# Changing a nanobody against a bacterial thioredoxin family protein

Target, a bacterial thioredoxin family protein: MALLESAPHAEDFLAPDFRLRDVIWDRDVSRDEVAGPHGMLVMFMCNHCPYVQRILDGIVAVGRDYQQSGVGIVAINPNDPAVVPEDSPERMRQLAHEKRFTFPYLFDPSQDTARAYGAVCTPEFMLFDRDLRLVWHGQFDDARPGNDRPVTGRDLRAALDALCLNRPIPEPPARSVGCSIKWRPA

Starting nanobody, numbered sequentially along the chain: DVQLVESGGGLVQPGGSLRLSCAASGRTFSINTMGWFRQAPGKEREFVVAINRRGGTNDAVSLEGRFTISRDNAKNTVYLQINSLRPEDTAVYYCASVLEYVPLTDGDAEYIDYWGQGTLVTVSS

In silico complex, binder last:
Amino acid sequence: MALLESAPHAEDFLAPDFRLRDVIWDRDVSRDEVAGPHGMLVMFMCNHCPYVQRILDGIVAVGRDYQQSGVGIVAINPNDPAVVPEDSPERMRQLAHEKRFTFPYLFDPSQDTARAYGAVCTPEFMLFDRDLRLVWHGQFDDARPGNDRPVTGRDLRAALDALCLNRPIPEPPARSVGCSIKWRPA
Amino acid sequence: DVQLVESGGGLVQPGGSLRLSCAASGRTFSINTMGWFRQAPGKEREFVVAINRRGGTNDAVSLEGRFTISRDNAKNTVYLQINSLRPEDTAVYYCASVLEYVPLTDGDAEYIDYWGQGTLVTVSS
Repeated sequence: MALLESAPHAEDFLAPDFRLRDVIWDRDVSRDEVAGPHGMLVMFMCNHCPYVQRILDGIVAVGRDYQQSGVGIVAINPNDPAVVPEDSPERMRQLAHEKRFTFPYLFDPSQDTARAYGAVCTPEFMLFDRDLRLVWHGQFDDARPGNDRPVTGRDLRAALDALCLNRPIPEPPARSVGCSIKWRPA
Repeated sequence: DVQLVESGGGLVQPGGSLRLSCAASGRTFSINTMGWFRQAPGKEREFVVAINRRGGTNDAVSLEGRFTISRDNAKNTVYLQINSLRPEDTAVYYCASVLEYVPLTDGDAEYIDYWGQGTLVTVSS
């Protein structure tokens, strides 16, 4: 399992369009359907990665706490299930049901969306404002599989709160670290 | 507090149809998953059909598509259309509301955030 930090984006990065299958309700969901009046949070996550698993209950709590915030929330699994069977649409649906997700969990079979967003690992958290401009791309908090730090979502929540209150968005303390995306073989 | 009030139950003939309504109090209705469960005498409460905030639906496979859910967010109301009624459809029908996005199943009754009082549907034998 290769560990990567999230990559920086060019200035004025706009949220790429998508229309992807939501495994939870088995229907397509588009970027514009997700986006809210205050913006959009796009989370690249997966089932198998220990870095995602470590913070998953925290991700679910953020989803529940912010679902009426005016920020649309979506999770996208970019992994090839031929490489990682635990990341199949069926396993994604099972996890979403077990954990009671409050947001869509989209499957990116072509991996074109992950490439367009510049995602390199899971978890990654990209926050866009109401004009779909990237305003924050950082870590969830400082909890990791190898430490005993509490899972709070401290850093993501600070960005979400600032966006919702139309306040300056704080710089993330660090980039996200996680498992490399499992790309389809060339 | 959120309240759910069902109406439209009653006595119907086999093969008939019935439309149930569930009026919700509160502004959170438009984001919730809404659903219908039913409980026949002596049986556990079972899932019937659900609709998410975006209009996606799921239903219990055993009901063969005879149950259709719809929602009107402007009126904070969800509807259950029941067609081709059978005597085994006799039950108390409960409106349910949950903040989760996931489809509902029989095992999810304990995770429902809000329940209505129920409305009785009786299908004559």

All structures and binding outcomes here are computed, and none has been measured.

## Candidate 1: leucine 104 to aspartate

The binder's Leu104, in CDR3, has no steady contact with the target. What does aspartate do here?

Prediction: Binding is far weaker, and no reliable pose emerges. The contacts do not explain this, though leucine may support the loop's shape. The starting sequence remains the working design.

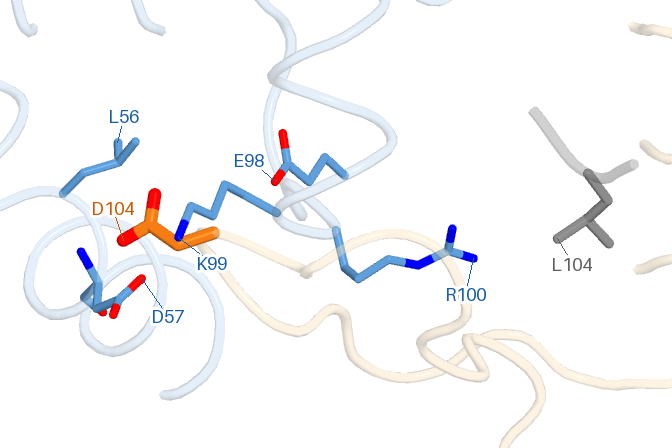
Leucine 104 (gray) to aspartate (orange), laid onto the earlier pose, with target residues including Glu98, Lys99 and Arg100 in blue. The close-ups each come from a single predicted structure, whose polar contacts are dashed; the discussion ignores those that don't recur across predictions.

## Candidate 2: glutamate 100 to alanine

The binder's Glu100, in CDR3, lies against target Arg100 and forms a salt bridge with it. How does alanine compare?

Prediction: Computed binding goes up, and this becomes the working design. Alanine still touches Arg100, while CDR1 rearranges its contacts with target Gln67 and Gln68. A small side chain may fit well enough to outweigh the lost salt bridge.

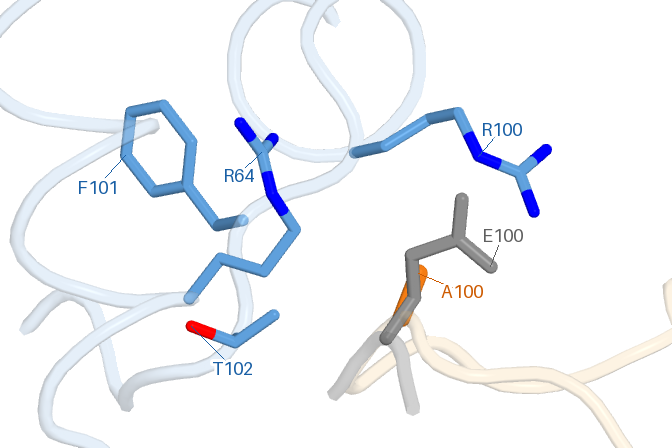
Glutamate 100 to alanine, with target Arg64, Arg100 and Phe101.

## Candidate 3: tyrosine 111 to arginine

In CDR3, the binder's Tyr111 touches and hydrogen-bonds to target His97 and Arg100. What follows from making it arginine?

Prediction: The ranking is about the same, so tyrosine stays. Arginine retains the His97 contacts, which may offset placing a positive charge near Arg100.

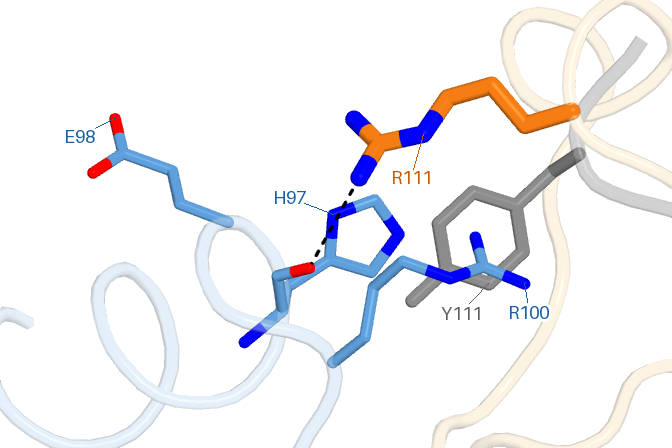
Tyrosine 111 to arginine, with target His97, Glu98 and Arg100.

## Candidate 4: phenylalanine 29 to tyrosine, tyrosine 101 to lysine

The binder's Phe29, in CDR1, contacts target Gln68. Its Tyr101, in CDR3, hydrogen-bonds to target Asp22 and Phe101 and nestles among Ile24, Trp25, Thr102, Phe103 and Pro104. How does the pair of changes fare?

Prediction: The calculation strongly disfavors it and finds no convincing pose, so it is dropped. Lysine plausibly suits this largely nonpolar pocket less than a ring does, but neither change is tested alone.

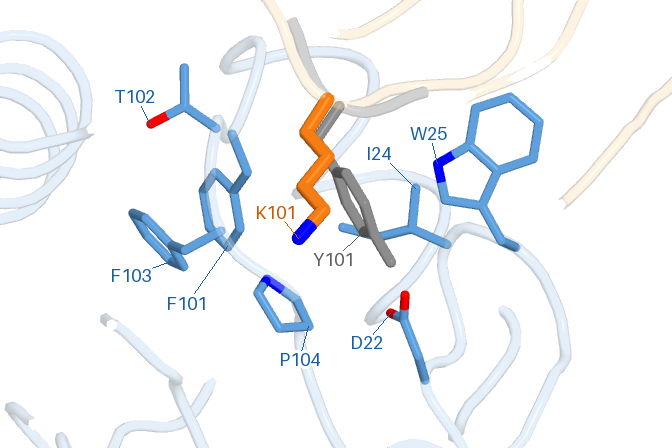
Tyrosine 101 to lysine, with target Asp22, Ile24, Trp25 and Phe103.

## Candidate 5: alanine 100 to histidine

The binder's Ala100 rests against target Arg100. What happens with histidine in its place?

Prediction: This candidate ranks far worse, with no dependable pose, and alanine stays. Since alanine also outranks glutamate, space here is probably limited.

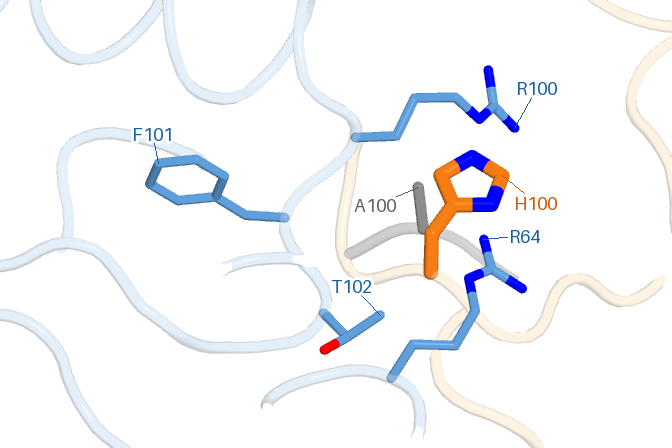
Alanine 100 to histidine, with target Arg64, Arg100 and Thr102.

## Candidate 6: threonine 33 to leucine, proline 103 to isoleucine

The binder's Thr33 (CDR1) and Pro103 (CDR3) both touch target Trp25, and the proline also meets Ile24. How do leucine and isoleucine compare?

Prediction: Binding is weaker, and neither is kept. Both still reach Trp25, but position 103 leaves Ile24, and binder Tyr111 loses its hydrogen bond to target His97. Two bulkier groups may crowd the tryptophan, though the cause is uncertain.

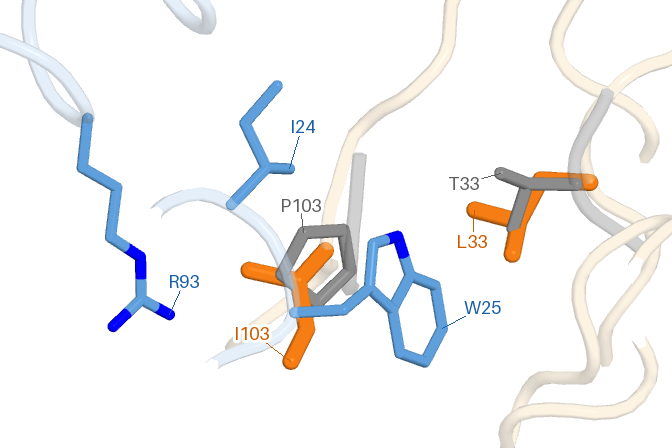
Proline 103 to isoleucine and threonine 33 to leucine, with target Ile24 and Trp25.

## Candidate 7: arginine 54 to phenylalanine, glycine 56 to serine

In CDR2, the binder's Arg54 hydrogen-bonds to the backbone of target Glu33, while Gly56 only grazes target Trp25 and Arg27. What do phenylalanine and serine bring?

Prediction: The pair is favored by the calculation and joins the working design. Phe54 lies against target Val29, Glu33 and Pro104, and Ser56 meets Trp25 and Arg27. Covering nonpolar surface may be worth more than the lost hydrogen bond, although the two contributions are not separated.

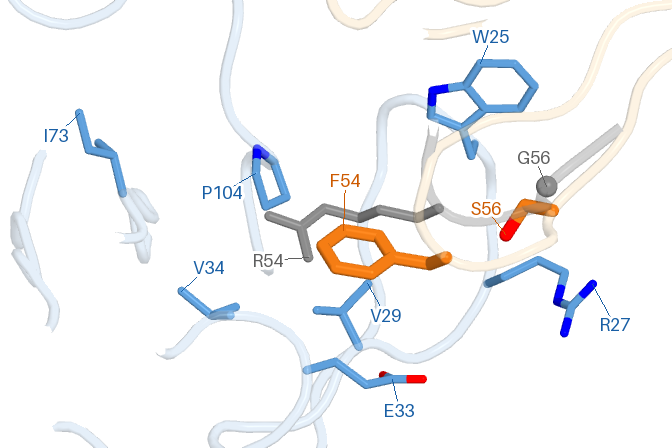
Arginine 54 to phenylalanine and glycine 56 to serine, with target Trp25, Arg27, Val29, Glu33 and Pro104.

## Candidate 8: isoleucine 31 to serine

The binder's Ile31, in CDR1, leans on target Gln67 and Gln68. What is the effect of serine?

Prediction: The change is expected to help and is carried forward. Ser31 hydrogen-bonds with Gln67, including through its own backbone, and binder Asp113 gains a salt bridge to target Arg64. Shedding a bulky, greasy side chain probably lets the backbone approach this polar loop.

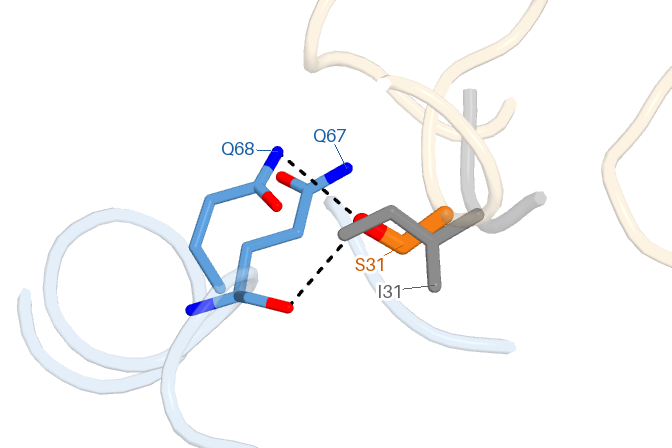
Isoleucine 31 to serine, with target Gln67 and Gln68.

## Candidate 9: threonine 33 to leucine, serine 56 to glycine

The binder's Thr33 and Ser56 both contact target Trp25, and the serine also touches and hydrogen-bonds to target Arg27. Where do leucine and glycine leave the design?

Prediction: Computed binding holds level, and the working design stands. Leucine maintains the Trp25 contact, while glycine hardly reaches either residue. This hints that Phe54 matters more than Ser56, and that Leu33 alone does not account for candidate 6.

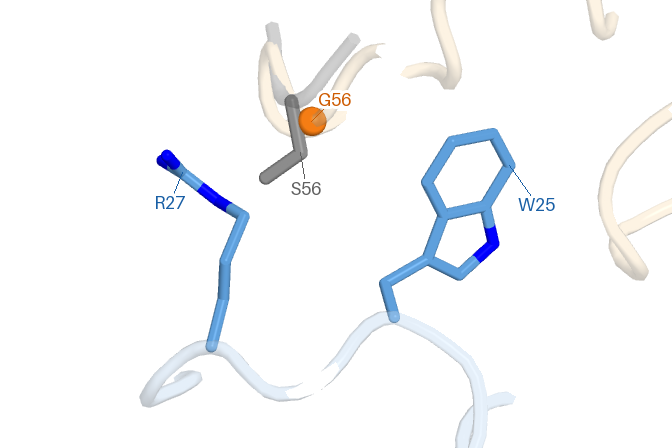
Serine 56 to glycine, with target Trp25 and Arg27.

## Candidate 10: valine 98 to serine, tyrosine 101 to histidine

In CDR3, the binder's Val98 just brushes target Arg100, and Tyr101 occupies the pocket by target Asp22, Ile24 and Trp25. How do serine and histidine perform?

Prediction: Binding is stronger, and both enter the working design. Ser98 remains marginal. His101 preserves the hydrogen bonds to target Asp22 and Phe101 and most of the packing, and adds a backbone hydrogen bond to Trp25. A smaller polar ring may sit more comfortably, but Ser98 could also contribute.

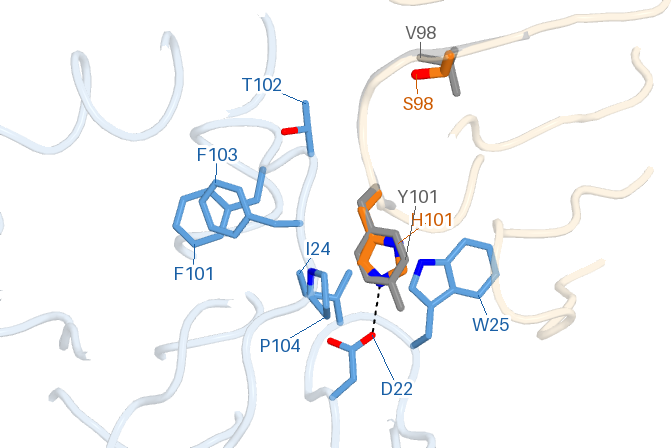
Tyrosine 101 to histidine and valine 98 to serine, with target Asp22, Ile24, Trp25 and Phe103.

## Candidate 11: serine 56 to threonine

The binder's Ser56 now touches only target Trp25. What does threonine's extra methyl group do?

Prediction: It ranks about the same, so serine stays. Threonine adds packing and a hydrogen bond with target Arg27, contacts that seem to count for little.

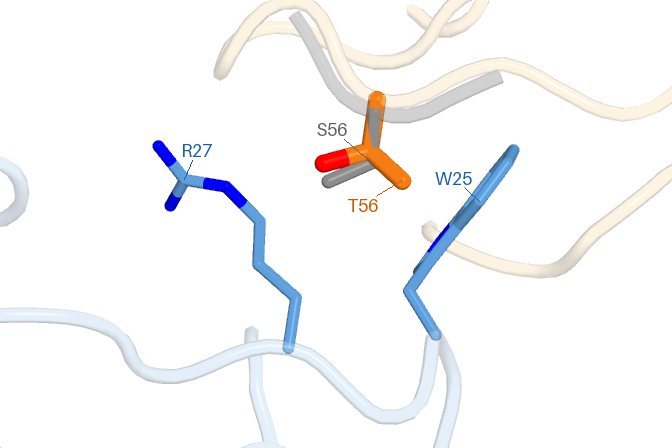
Serine 56 to threonine, with target Trp25 and Arg27.

## Candidate 12: serine 31 to alanine

The binder's Ser31 touches target Gln67 and hydrogen-bonds to it through the binder's backbone. What if it becomes alanine?

Prediction: Computed binding barely moves, and serine is retained. Alanine makes both contacts, suggesting that the hydroxyl is dispensable.

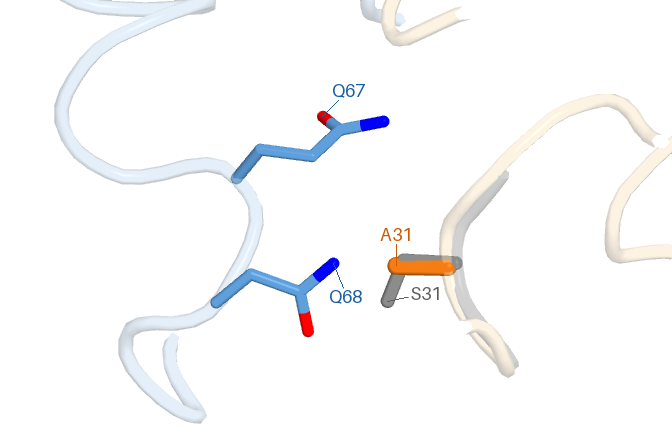
Serine 31 to alanine, with target Gln67 and Gln68.

## Candidate 13: asparagine 32 to leucine, asparagine 52 to isoleucine

The binder's Asn32 (CDR1) hydrogen-bonds to target Gln67 and Gln68, and its Asn52 (CDR2) sits against target Trp25. How do two nonpolar replacements fare?

Prediction: They are expected to hurt severely, leave no reliable pose and are discarded. Leucine's side chain cannot form hydrogen bonds, which is one likely cause, but Ile52 may also interfere.

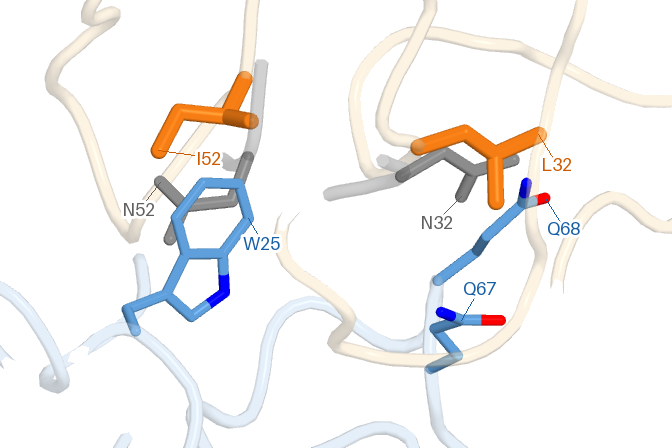
Asparagine 32 to leucine and asparagine 52 to isoleucine, with target Trp25, Gln67 and Gln68.

## Candidate 14: tyrosine 111 to arginine

The binder's Tyr111 now contacts only target Arg100. How does arginine behave in this setting?

Prediction: Binding is again essentially unchanged, and tyrosine remains. Arginine lies against Arg100 despite the like charge, perhaps because solvent screens the repulsion.

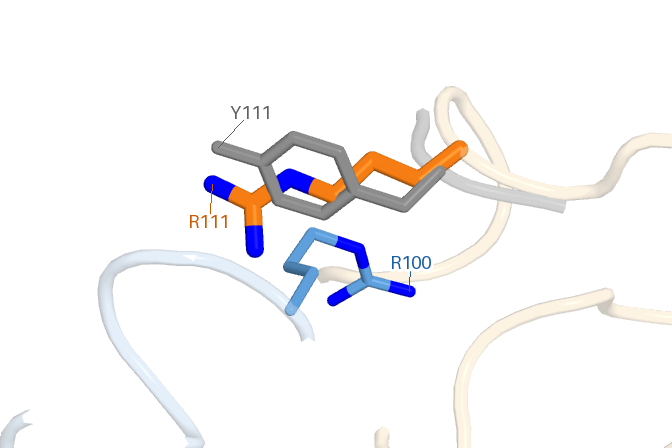
Tyrosine 111 to arginine, with target Arg100.

## Candidate 15: tyrosine 111 to tryptophan

With the binder's Tyr111 still resting on target Arg100, what does a larger ring do?

Prediction: The calculation has no clear preference, so the change is not adopted. Tryptophan makes the same contact, and the position appears permissive.

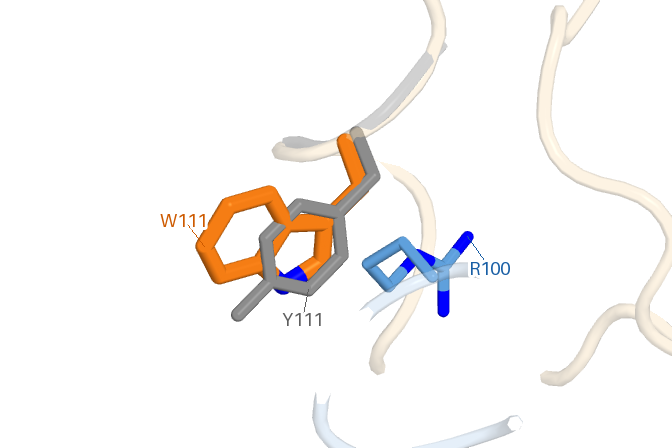
Tyrosine 111 to tryptophan, with target Arg100.

## Candidate 16: threonine 33 to valine, threonine 57 to arginine

The binder's Thr33 presses on target Trp25, which its Thr57, in CDR2, scarcely reaches. What comes of valine and arginine?

Prediction: The candidate roughly ties with the working design, which stands. Valine, shaped like threonine, keeps the contact, and Arg57 stays peripheral, so little seems to differ at the interface.

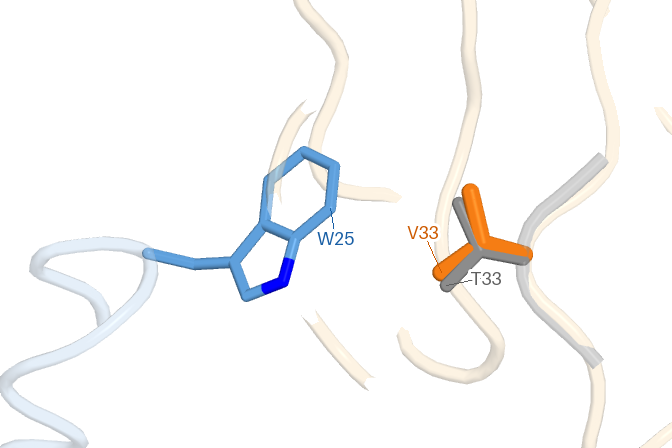
Threonine 33 to valine, with target Trp25.

## Candidate 17: proline 103 to arginine

The binder's Pro103 contacts target Ile24 and Trp25. How does arginine compare?

Prediction: Computed binding is similar, and proline is kept. Arginine touches Trp25 but leaves Ile24 and approaches the like-charged target Arg93. New contacts from binder Tyr111 to target His97 may compensate. Losing Ile24 is therefore unlikely to explain candidate 6 by itself.

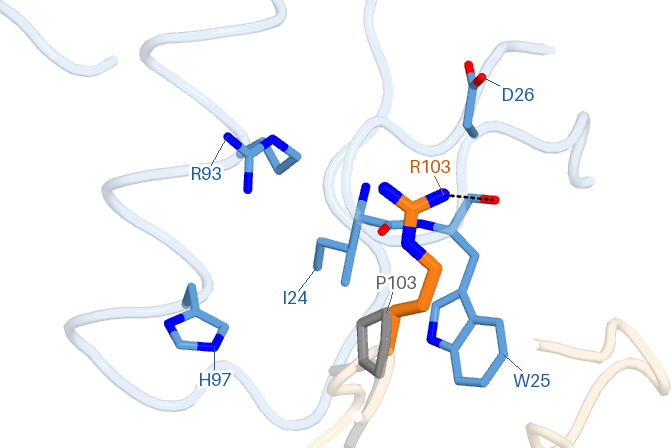
Proline 103 to arginine, with target Ile24, Trp25 and Arg93.

## Candidate 18: serine 31 to asparagine, valine 102 to histidine

The binder's Ser31 meets target Gln67, and its Val102, in CDR3, touches target Ile24 and His97. What do asparagine and histidine do?

Prediction: The ranking hardly shifts, and neither is taken up. Asn31 keeps the backbone hydrogen bond and adds one to Gln67's backbone, while His102 retains only His97. Several neighboring CDR3 contacts disappear, so gains and losses may cancel.

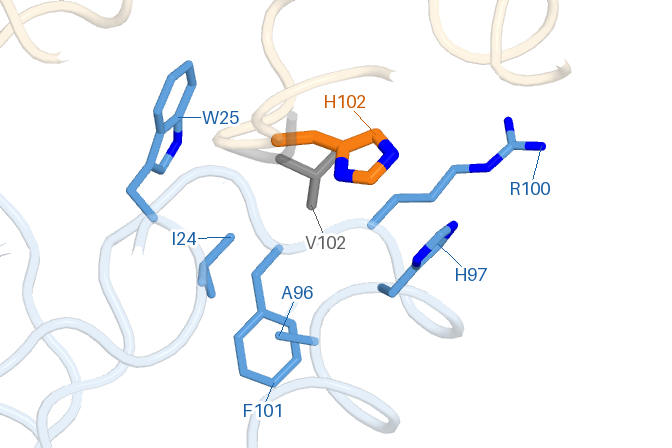
Valine 102 to histidine, with target Ile24, Trp25 and His97.

## The overall best design

Candidate 10 ranks best, with a confidently modelled interface and far stronger predicted binding than the start. It carries Ser31, Phe54, Ser56, Ser98, Ala100 and His101.

Final sequence: DVQLVESGGGLVQPGGSLRLSCAASGRTFSSNTMGWFRQAPGKEREFVVAINRFGSTNDAVSLEGRFTISRDNAKNTVYLQINSLRPEDTAVYYCASSLAHVPLTDGDAEYIDYWGQGTLVTVSS

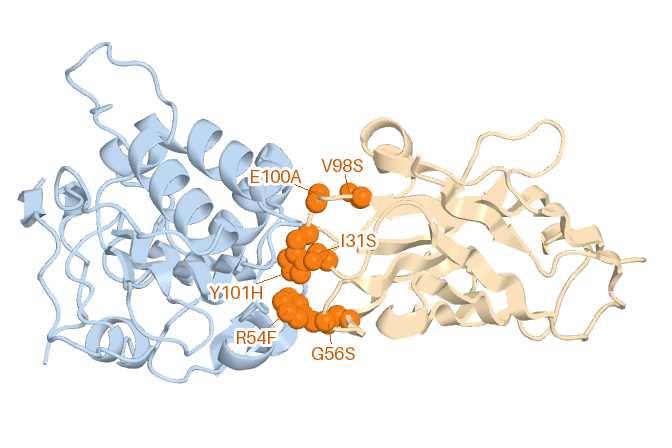
The final complex, with the target pale blue, the binder pale orange and side chains that differ from the start as orange spheres.

## What this target wants from a binder

The predictions favor a ring that can hydrogen-bond, histidine or tyrosine, at binder position 101, within reach of target Asp22 and the pocket around Ile24 and Phe103. Binder positions 33, 52, 56, 58 and 103 surround target Trp25, and several accept substitutes. Phenylalanine at binder position 54, introduced alongside Ser56, covers target Val29 and Pro104.

Facing target Gln67 and Gln68, the calculations favor a compact residue at binder position 31, with Asn32 supplying hydrogen bonds. Beside target Arg100, they prefer alanine at binder position 100, while position 111 is tolerant. Binder Asp108 and Asp113, never varied, form modelled salt bridges with target Arg100 and Arg64.

The predictions argue against histidine at binder position 100 and aspartate at 104. They also disfavor three pairs whose members cannot be blamed separately: Tyr29 with Lys101, Leu32 with Ile52 and, less severely, Leu33 with Ile103.